Student: The target is a kinase inhibitor protein, with this sequence: MTLTLASTAFAHAGRIPKKYTCDGENVSPPLTISGVPKGTVSLALTMEDPDIPQFAKEKFGIDVFDHWTLFTIPPSTTEIAEDASSVGKEGVTTSGKTGYTGPCPPPDHEPKEHRYFFRLYALDAELSLVDGVTKDRVLAAIKGHVLATTELMGTYTRAV

The starting binder is this miniprotein: NEERLRAKLEKEIEGLIAGPKISEEEVEKYKKMLKIAAKGSLEDLKKVRKIVKALGDEVAKFQ

The predicted pose of the binder on its target:
């Protein structure tokens, strides 16, 4: 009924295990999806960190760091396994890599703990975008097509 | 090849120029890089690629 995004690896507002960060294997966490509305044609997923240091936001002209953008995900998808591949098309991260890049907050800058927001969008349209597009291009393309959204948040702090 | 590298660099630099919080000073810098990528030699493209990669590496320190 209600669109839900969850992980078997961490609870909402819980800590993201080291495995899924730069301090471990740096692979995507497992995700579960339920409650996809009727009429959904595709899903899109974003992961972003708004807690990068303010000076970095100003220096690089960004509001958030984009860690993961997936789109053209089949609407029947109920699980995205860890270390995801071939789930959908992949966008580019803020650092210019495609696919997933895990939490890696700087231990010597405030804030030390960053929040990582996974957002899932159920869409009534198929996107005509290719791999390597930015999150903002995906978000612009889904405007007017979003049937439901949901959010999963996890945190991470690196040991110094 | 050179054609693929040029297209990739142009796309990346256009993305930087379109950044929502980017200053006018930075926009002008990236416009110059875009001109070099569009019409430059392979050597110029390699220099631009190094600069773009360095920007990505720098911002990645804060993720």

Where do they meet?

Tutor: Structures and effects on binding are all a prediction model's guesses, not measurements. Binder E58, V59 and F62, on helix 3, gather around target F60, while Q63 reaches target H67, C104 and Y116. Binder K21 forms a salt bridge with target D63. We'll call the best design so far the template.

Student: Take the binder edits E10K/G56A/F62Y. E10 has no steady contact, G56 grazes target S95, and F62 lies against target I52, P53, F55, A56, F60 and H109. How does this mutant compare with the start?

Tutor: It is predicted to outperform it, and becomes the template. The pose shifts, and Y62 trades target I52 and H109 for P106. An aromatic ring suits this largely nonpolar patch, but no single edit can take the credit.

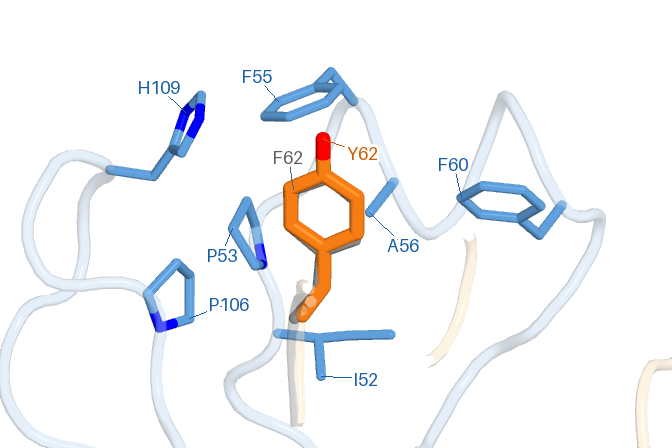
F62Y beside target P53, F55, F60 and P106, with the old side chain gray, the new orange and the target blue. Each close-up shows one of several predicted models, with close polar atoms joined by dashes; a bond that most other predictions lack is treated as absent in the text.

Student: A18 brushes target V92 and T134, P20 target T94 and G96, and K61 target C104 and P106. What would you expect from A18K/P20V/K61L?

Tutor: Probably much weaker binding. No reliable pose emerges; losing proline may loosen the binder's loop.

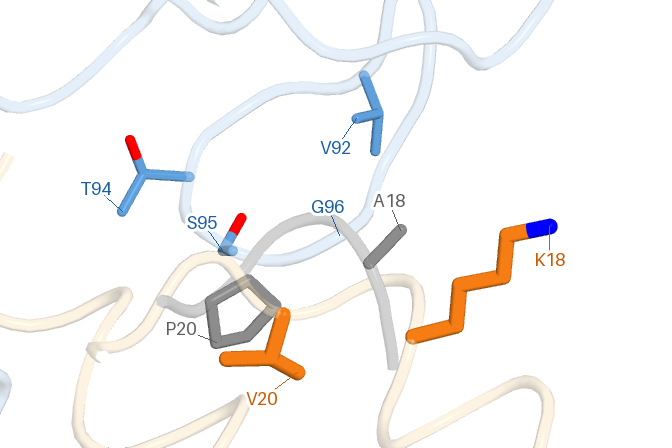
P20V and A18K with target V92, T94, S95 and G96.

Student: L5 and A54 have no steady contacts, and K61 only skims the target. Does L5E/A54P/K61R leave binding unchanged?

Tutor: No, predicted binding goes up, making this the template. R61 still only skims, but binder E58 regains a salt bridge to target K59 that the first mutant lost, and Y62 recovers target H109. The benefit may be indirect.

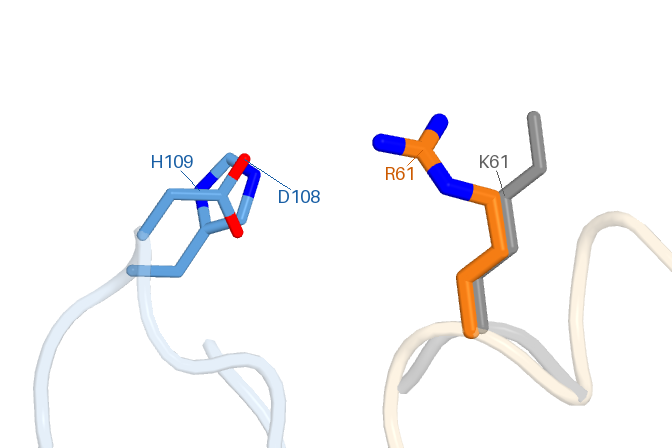
K61R with target D108 and H109.

Student: G19 grazes target V92, T93, T94 and G96, E58 pairs with target K59, and A60 brushes target F65 and S95. How does G19L/E58K/A60Q compare?

Tutor: Its predicted affinity falls far short, with no dependable pose. Lysine at 58 could repel target K59.

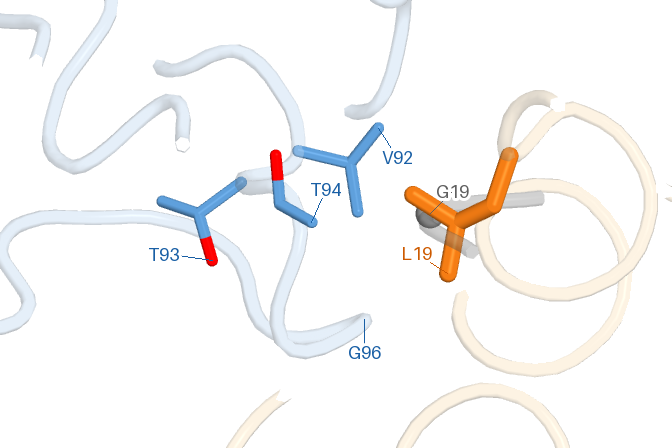
G19L with target V92, T93, T94 and G96.

Student: What would G19S/E58M/R61L do, changing that glycine and glutamate along with R61, which skims target C104 and P106?

Tutor: Probably weaken binding greatly. The model cannot place the binder confidently. Methionine cannot form the salt bridge, and even serine may crowd position 19.

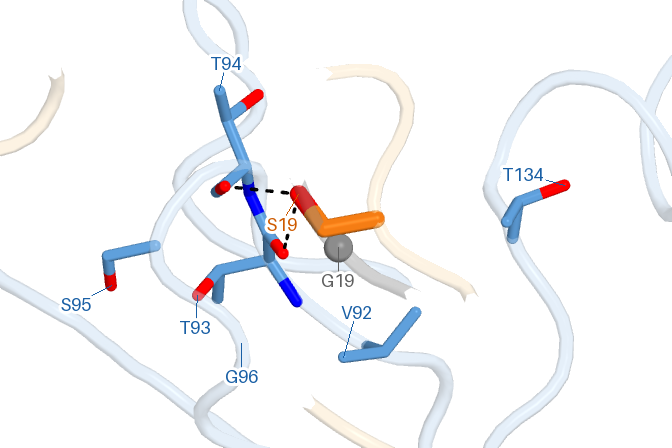
G19S with target V92 through G96 and T134.

Student: A18 grazes target T134 and E58 pairs with target K59. Q63 rests on target F65, H67 and C104, its backbone hydrogen bonding to H67, Y116 and C104. Is binding unchanged by A18Y/E58Q/Q63A?

Tutor: No, computed binding drops steeply, and the pose is uncertain. Alanine keeps its backbone groups, so the lost charge or bulky tyrosine may matter more.

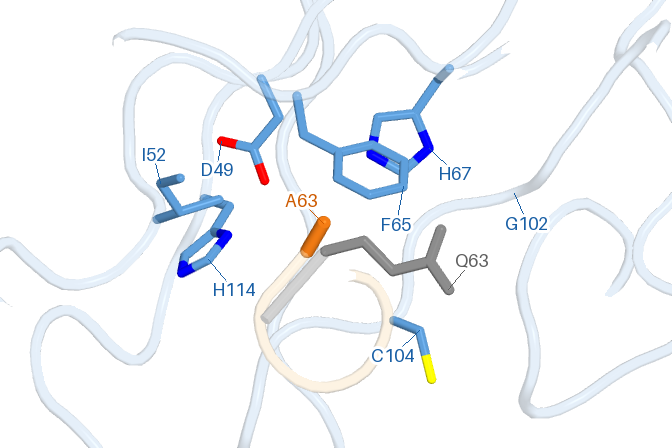
Q63A with target F65, H67 and C104.

Student: Binder A56 just reaches target S95, and Y62 fills the patch around target F55 and F60. How does A56N/Y62F compare?

Tutor: It falls well short in predicted affinity. F62 keeps the same partners, and N56 adds a hydrogen bond to the backbone of target S95, so the contacts don't explain the loss.

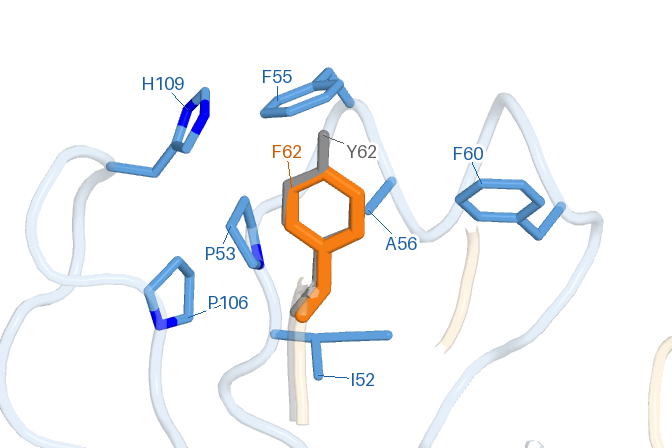
Y62F with target P53, F55, F60, P106 and H109.

Student: G19 lies by the target's T94 loop, and E58 touches target K59 and F60. What do you expect from G19R/E58F?

Tutor: Probably far weaker binding, with no trustworthy pose. Arginine may not fit where glycine sat, and phenylalanine offers K59 no countercharge.

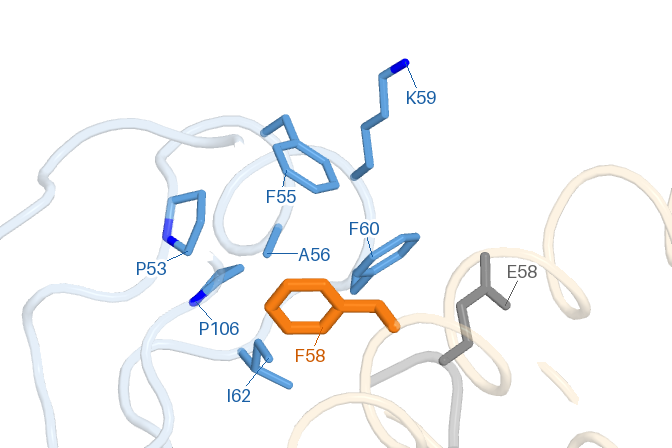
E58F with target F55, K59 and F60.

Student: L16 brushes target S95 and G96, E58 holds the salt bridge, and Y62 covers the nonpolar patch. Does L16H/E58D/Y62S leave binding unchanged?

Tutor: No, modelled binding falls sharply, without a settled pose. Serine probably leaves the patch bare, and aspartate keeps the charge but has less reach.

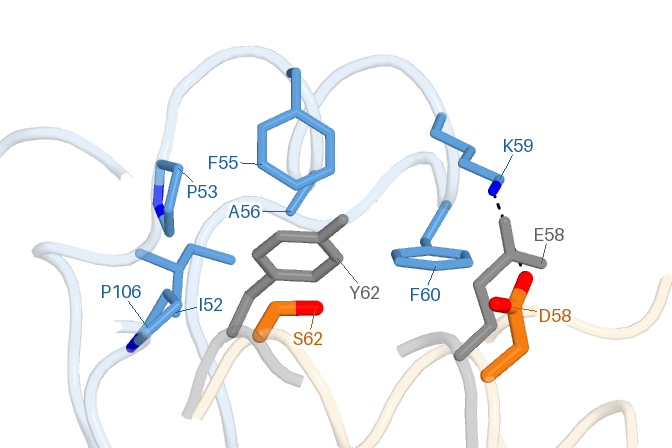
Y62S and E58D with target P53, F55, K59 and F60.

Student: Binder L16, A56 and A60 all lightly touch target S95. How does L16A/A56V/A60N compare?

Tutor: It closely matches the template in predicted affinity, so the template stays. V56 and N60 settle against S95, N60 hydrogen bonding to its backbone. Binder E58 loses its salt bridge and Y62 loses target H109, so gains and losses may cancel.

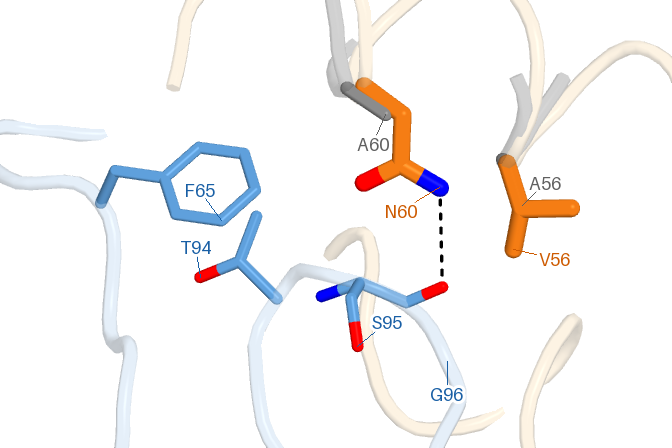
A60N and A56V with target F65, T94, S95 and G96.

Student: I22, in a loop, and I36, in helix 2, make no steady target contact. What would I22R/I36K do?

Tutor: Probably strengthen binding greatly, and it becomes the template. Neither new residue holds a contact, though binder V59 regains target F65. Charged side chains may suit these positions better and steady the fold, but the contacts hardly explain so large a gain.

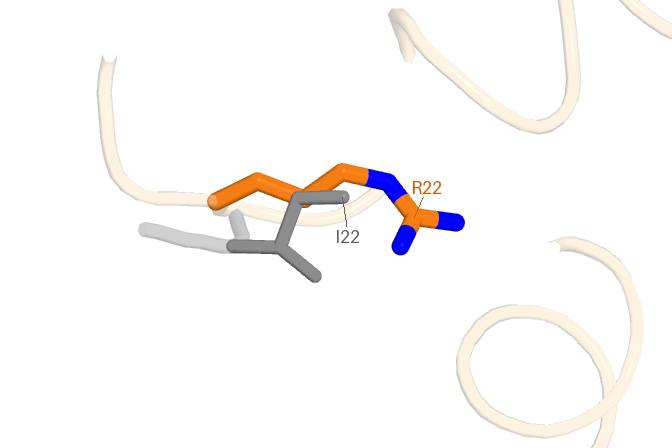
I22R, with no target residue close enough to draw.

Student: P20 skims target T94 and G96, and E58 pairs with target K59. Is binding unchanged by P20S/E58R?

Tutor: No, it is predicted to go far down. S20 hydrogen bonds to target T94 and R58 still leans on target F60, but the salt bridge is gone. Facing K59 with a positive charge is a plausible cost.

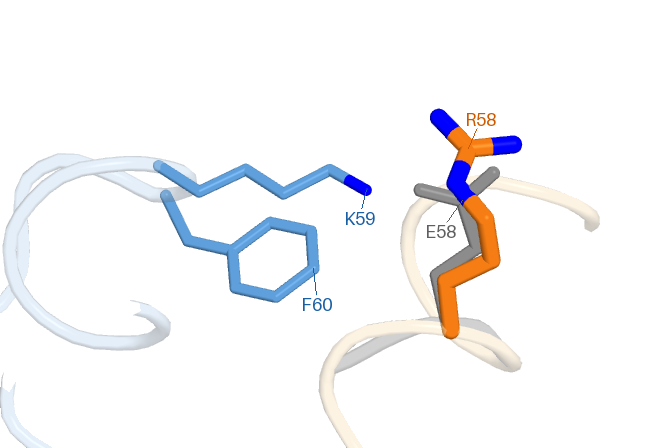
E58R with target K59 and F60.

Student: L55 and E58 flank target F60, and Q63 sits by target H67. How does L55M/E58A/Q63W compare?

Tutor: Its expected affinity is far lower, and no clear pose forms. Alanine gives up the charge, and tryptophan may overfill the space at 63.

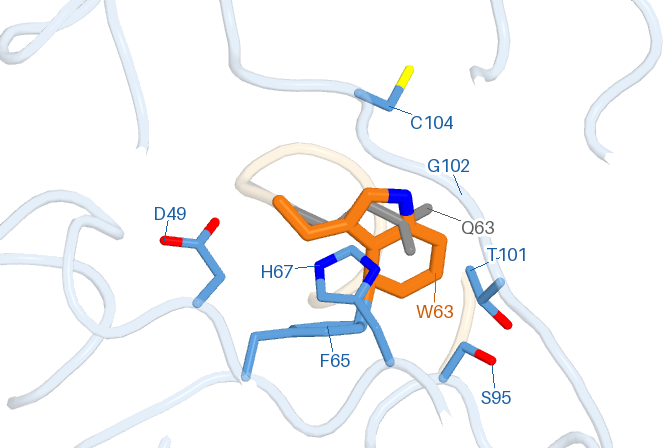
Q63W with target F65, H67, T101 and C104.

Student: Binder A56 and A60 both graze target S95. What would you expect from A56N/A60P?

Tutor: Probably a large loss of binding. The placement is unreliable, perhaps because proline distorts helix 3 beside its main contacts.

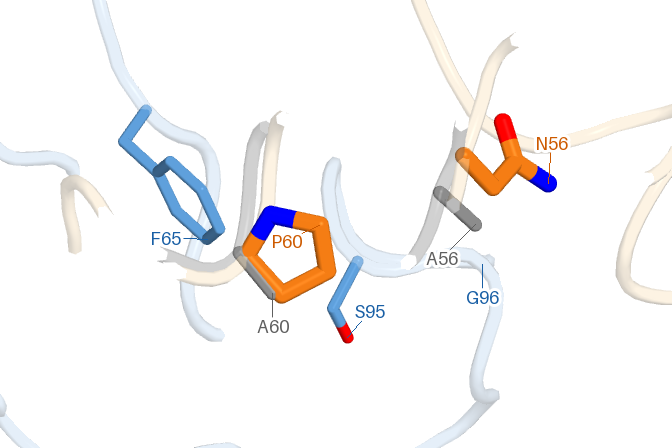
A60P and A56N with target F65, S95 and G96.

Student: L16 brushes target S95 and G96, K21 brushes target F60, G61 and I62, and Q63 bonds through its backbone. Does L16T/K21V/Q63Y leave binding unchanged?

Tutor: No, predicted binding goes down heavily. Y63 keeps those bonds and adds target T101, but V21 loses contact, binder L55 leaves target F60 and Y62 leaves target P106. The extra ring may displace its neighbors.

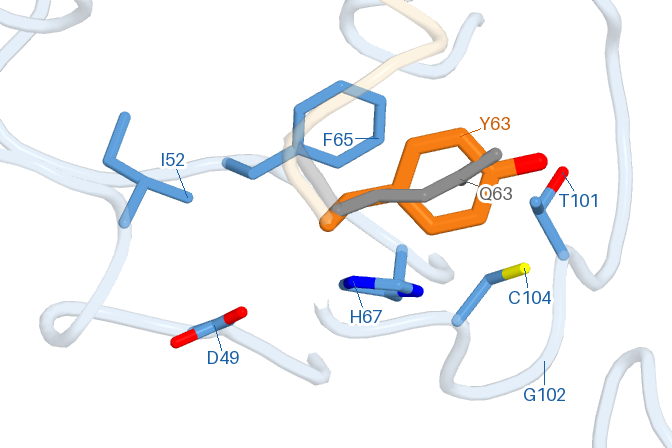
Q63Y with target F65, H67, T101 and C104.

Student: Y62 covers the nonpolar patch, and Q63 rests on target F65, H67 and C104. How does Y62F/Q63S compare?

Tutor: Predicted affinity is about the same, and the template stays. F62 keeps every partner except target H109, while S63 packs less but retains all the backbone hydrogen bonds. The ring and backbone seem to be what count, which casts suspicion on A56N in the earlier A56N/Y62F mutant.

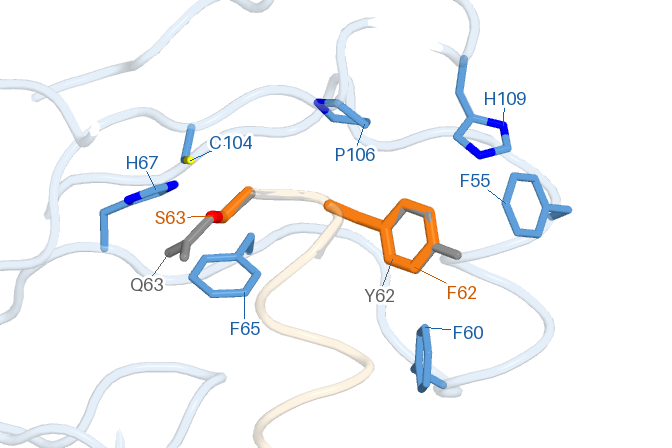
Y62F and Q63S with target F55, F60, F65, H67 and C104.

Student: V59 nestles against target F60, F65 and T94, while G19 and R61 touch only lightly. What would G19L/V59L/R61M do?

Tutor: Probably weaken binding substantially. Both leucines reach target S95, but L59 loses target F65 and T94, and Y62 loses target P106 and H109. The added bulk may push the helix off its seat.

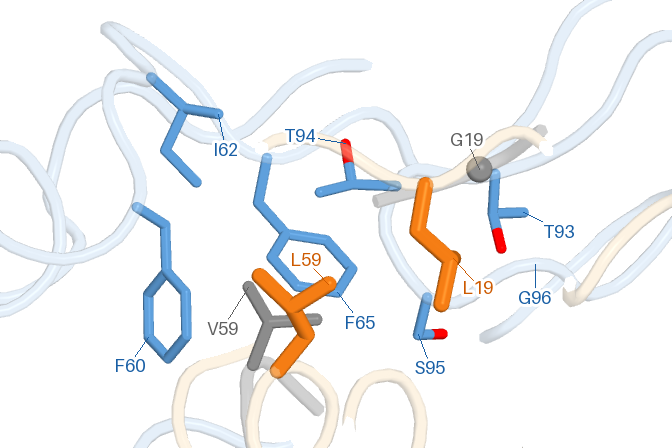
V59L and G19L with target F60, F65, T94 and S95.

Student: Binder A56 grazes target S95, E58 pairs with target K59, and R61 skims target C104 and P106. Is binding unchanged by A56L/E58N/R61Q?

Tutor: No, computed binding falls a long way, with no convincing pose. Asparagine lacks the charge, and leucine may crowd S95.

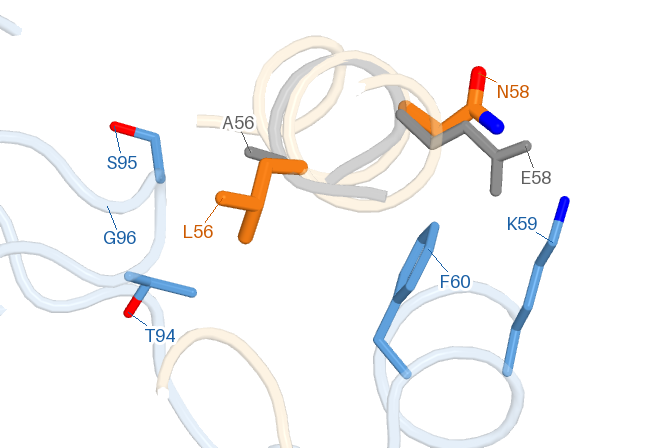
E58N and A56L with target K59, F60 and S95.

Student: Which design is best overall?

Tutor: The one combining E10K/G56A/F62Y, L5E/A54P/K61R and I22R/I36K, predicted to bind far better than the start: NEERERAKLKKEIEGLIAGPKRSEEEVEKYKKMLKKAAKGSLEDLKKVRKIVKPLADEVARYQ

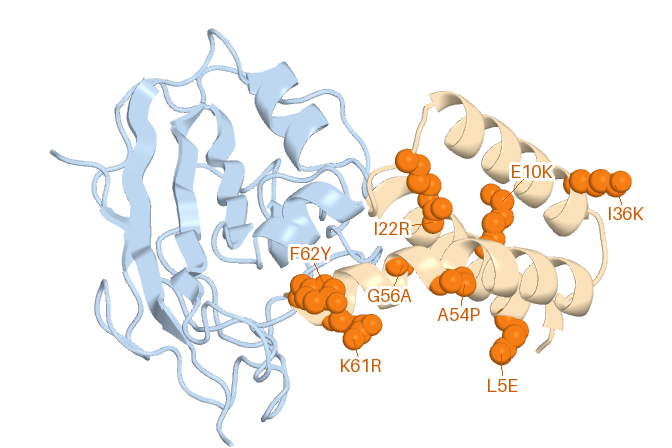
The final complex, target pale blue and binder pale orange, with side chains that differ from the start as orange spheres.

Student: What does this target want from a binder?

Tutor: The predictions favor nonpolar L55 and V59 against target F60, and tyrosine or phenylalanine at 62 on the patch around target P53, F55 and P106. At 63 they favor a backbone bonded to target H67, C104 and Y116, with glutamine or serine rather than a large ring.

They also favor glutamate at 58, facing target K59. Every mutant replacing it fares far worse, though each carries other edits and one mutant loses the salt bridge without a net cost. Away from the interface, R22 and K36 together are favored over isoleucines.

Since edits come in groups, the cautions are tentative: avoid replacing binder G19 or P20, enlarging V59, or placing asparagine at 56 or proline at 60.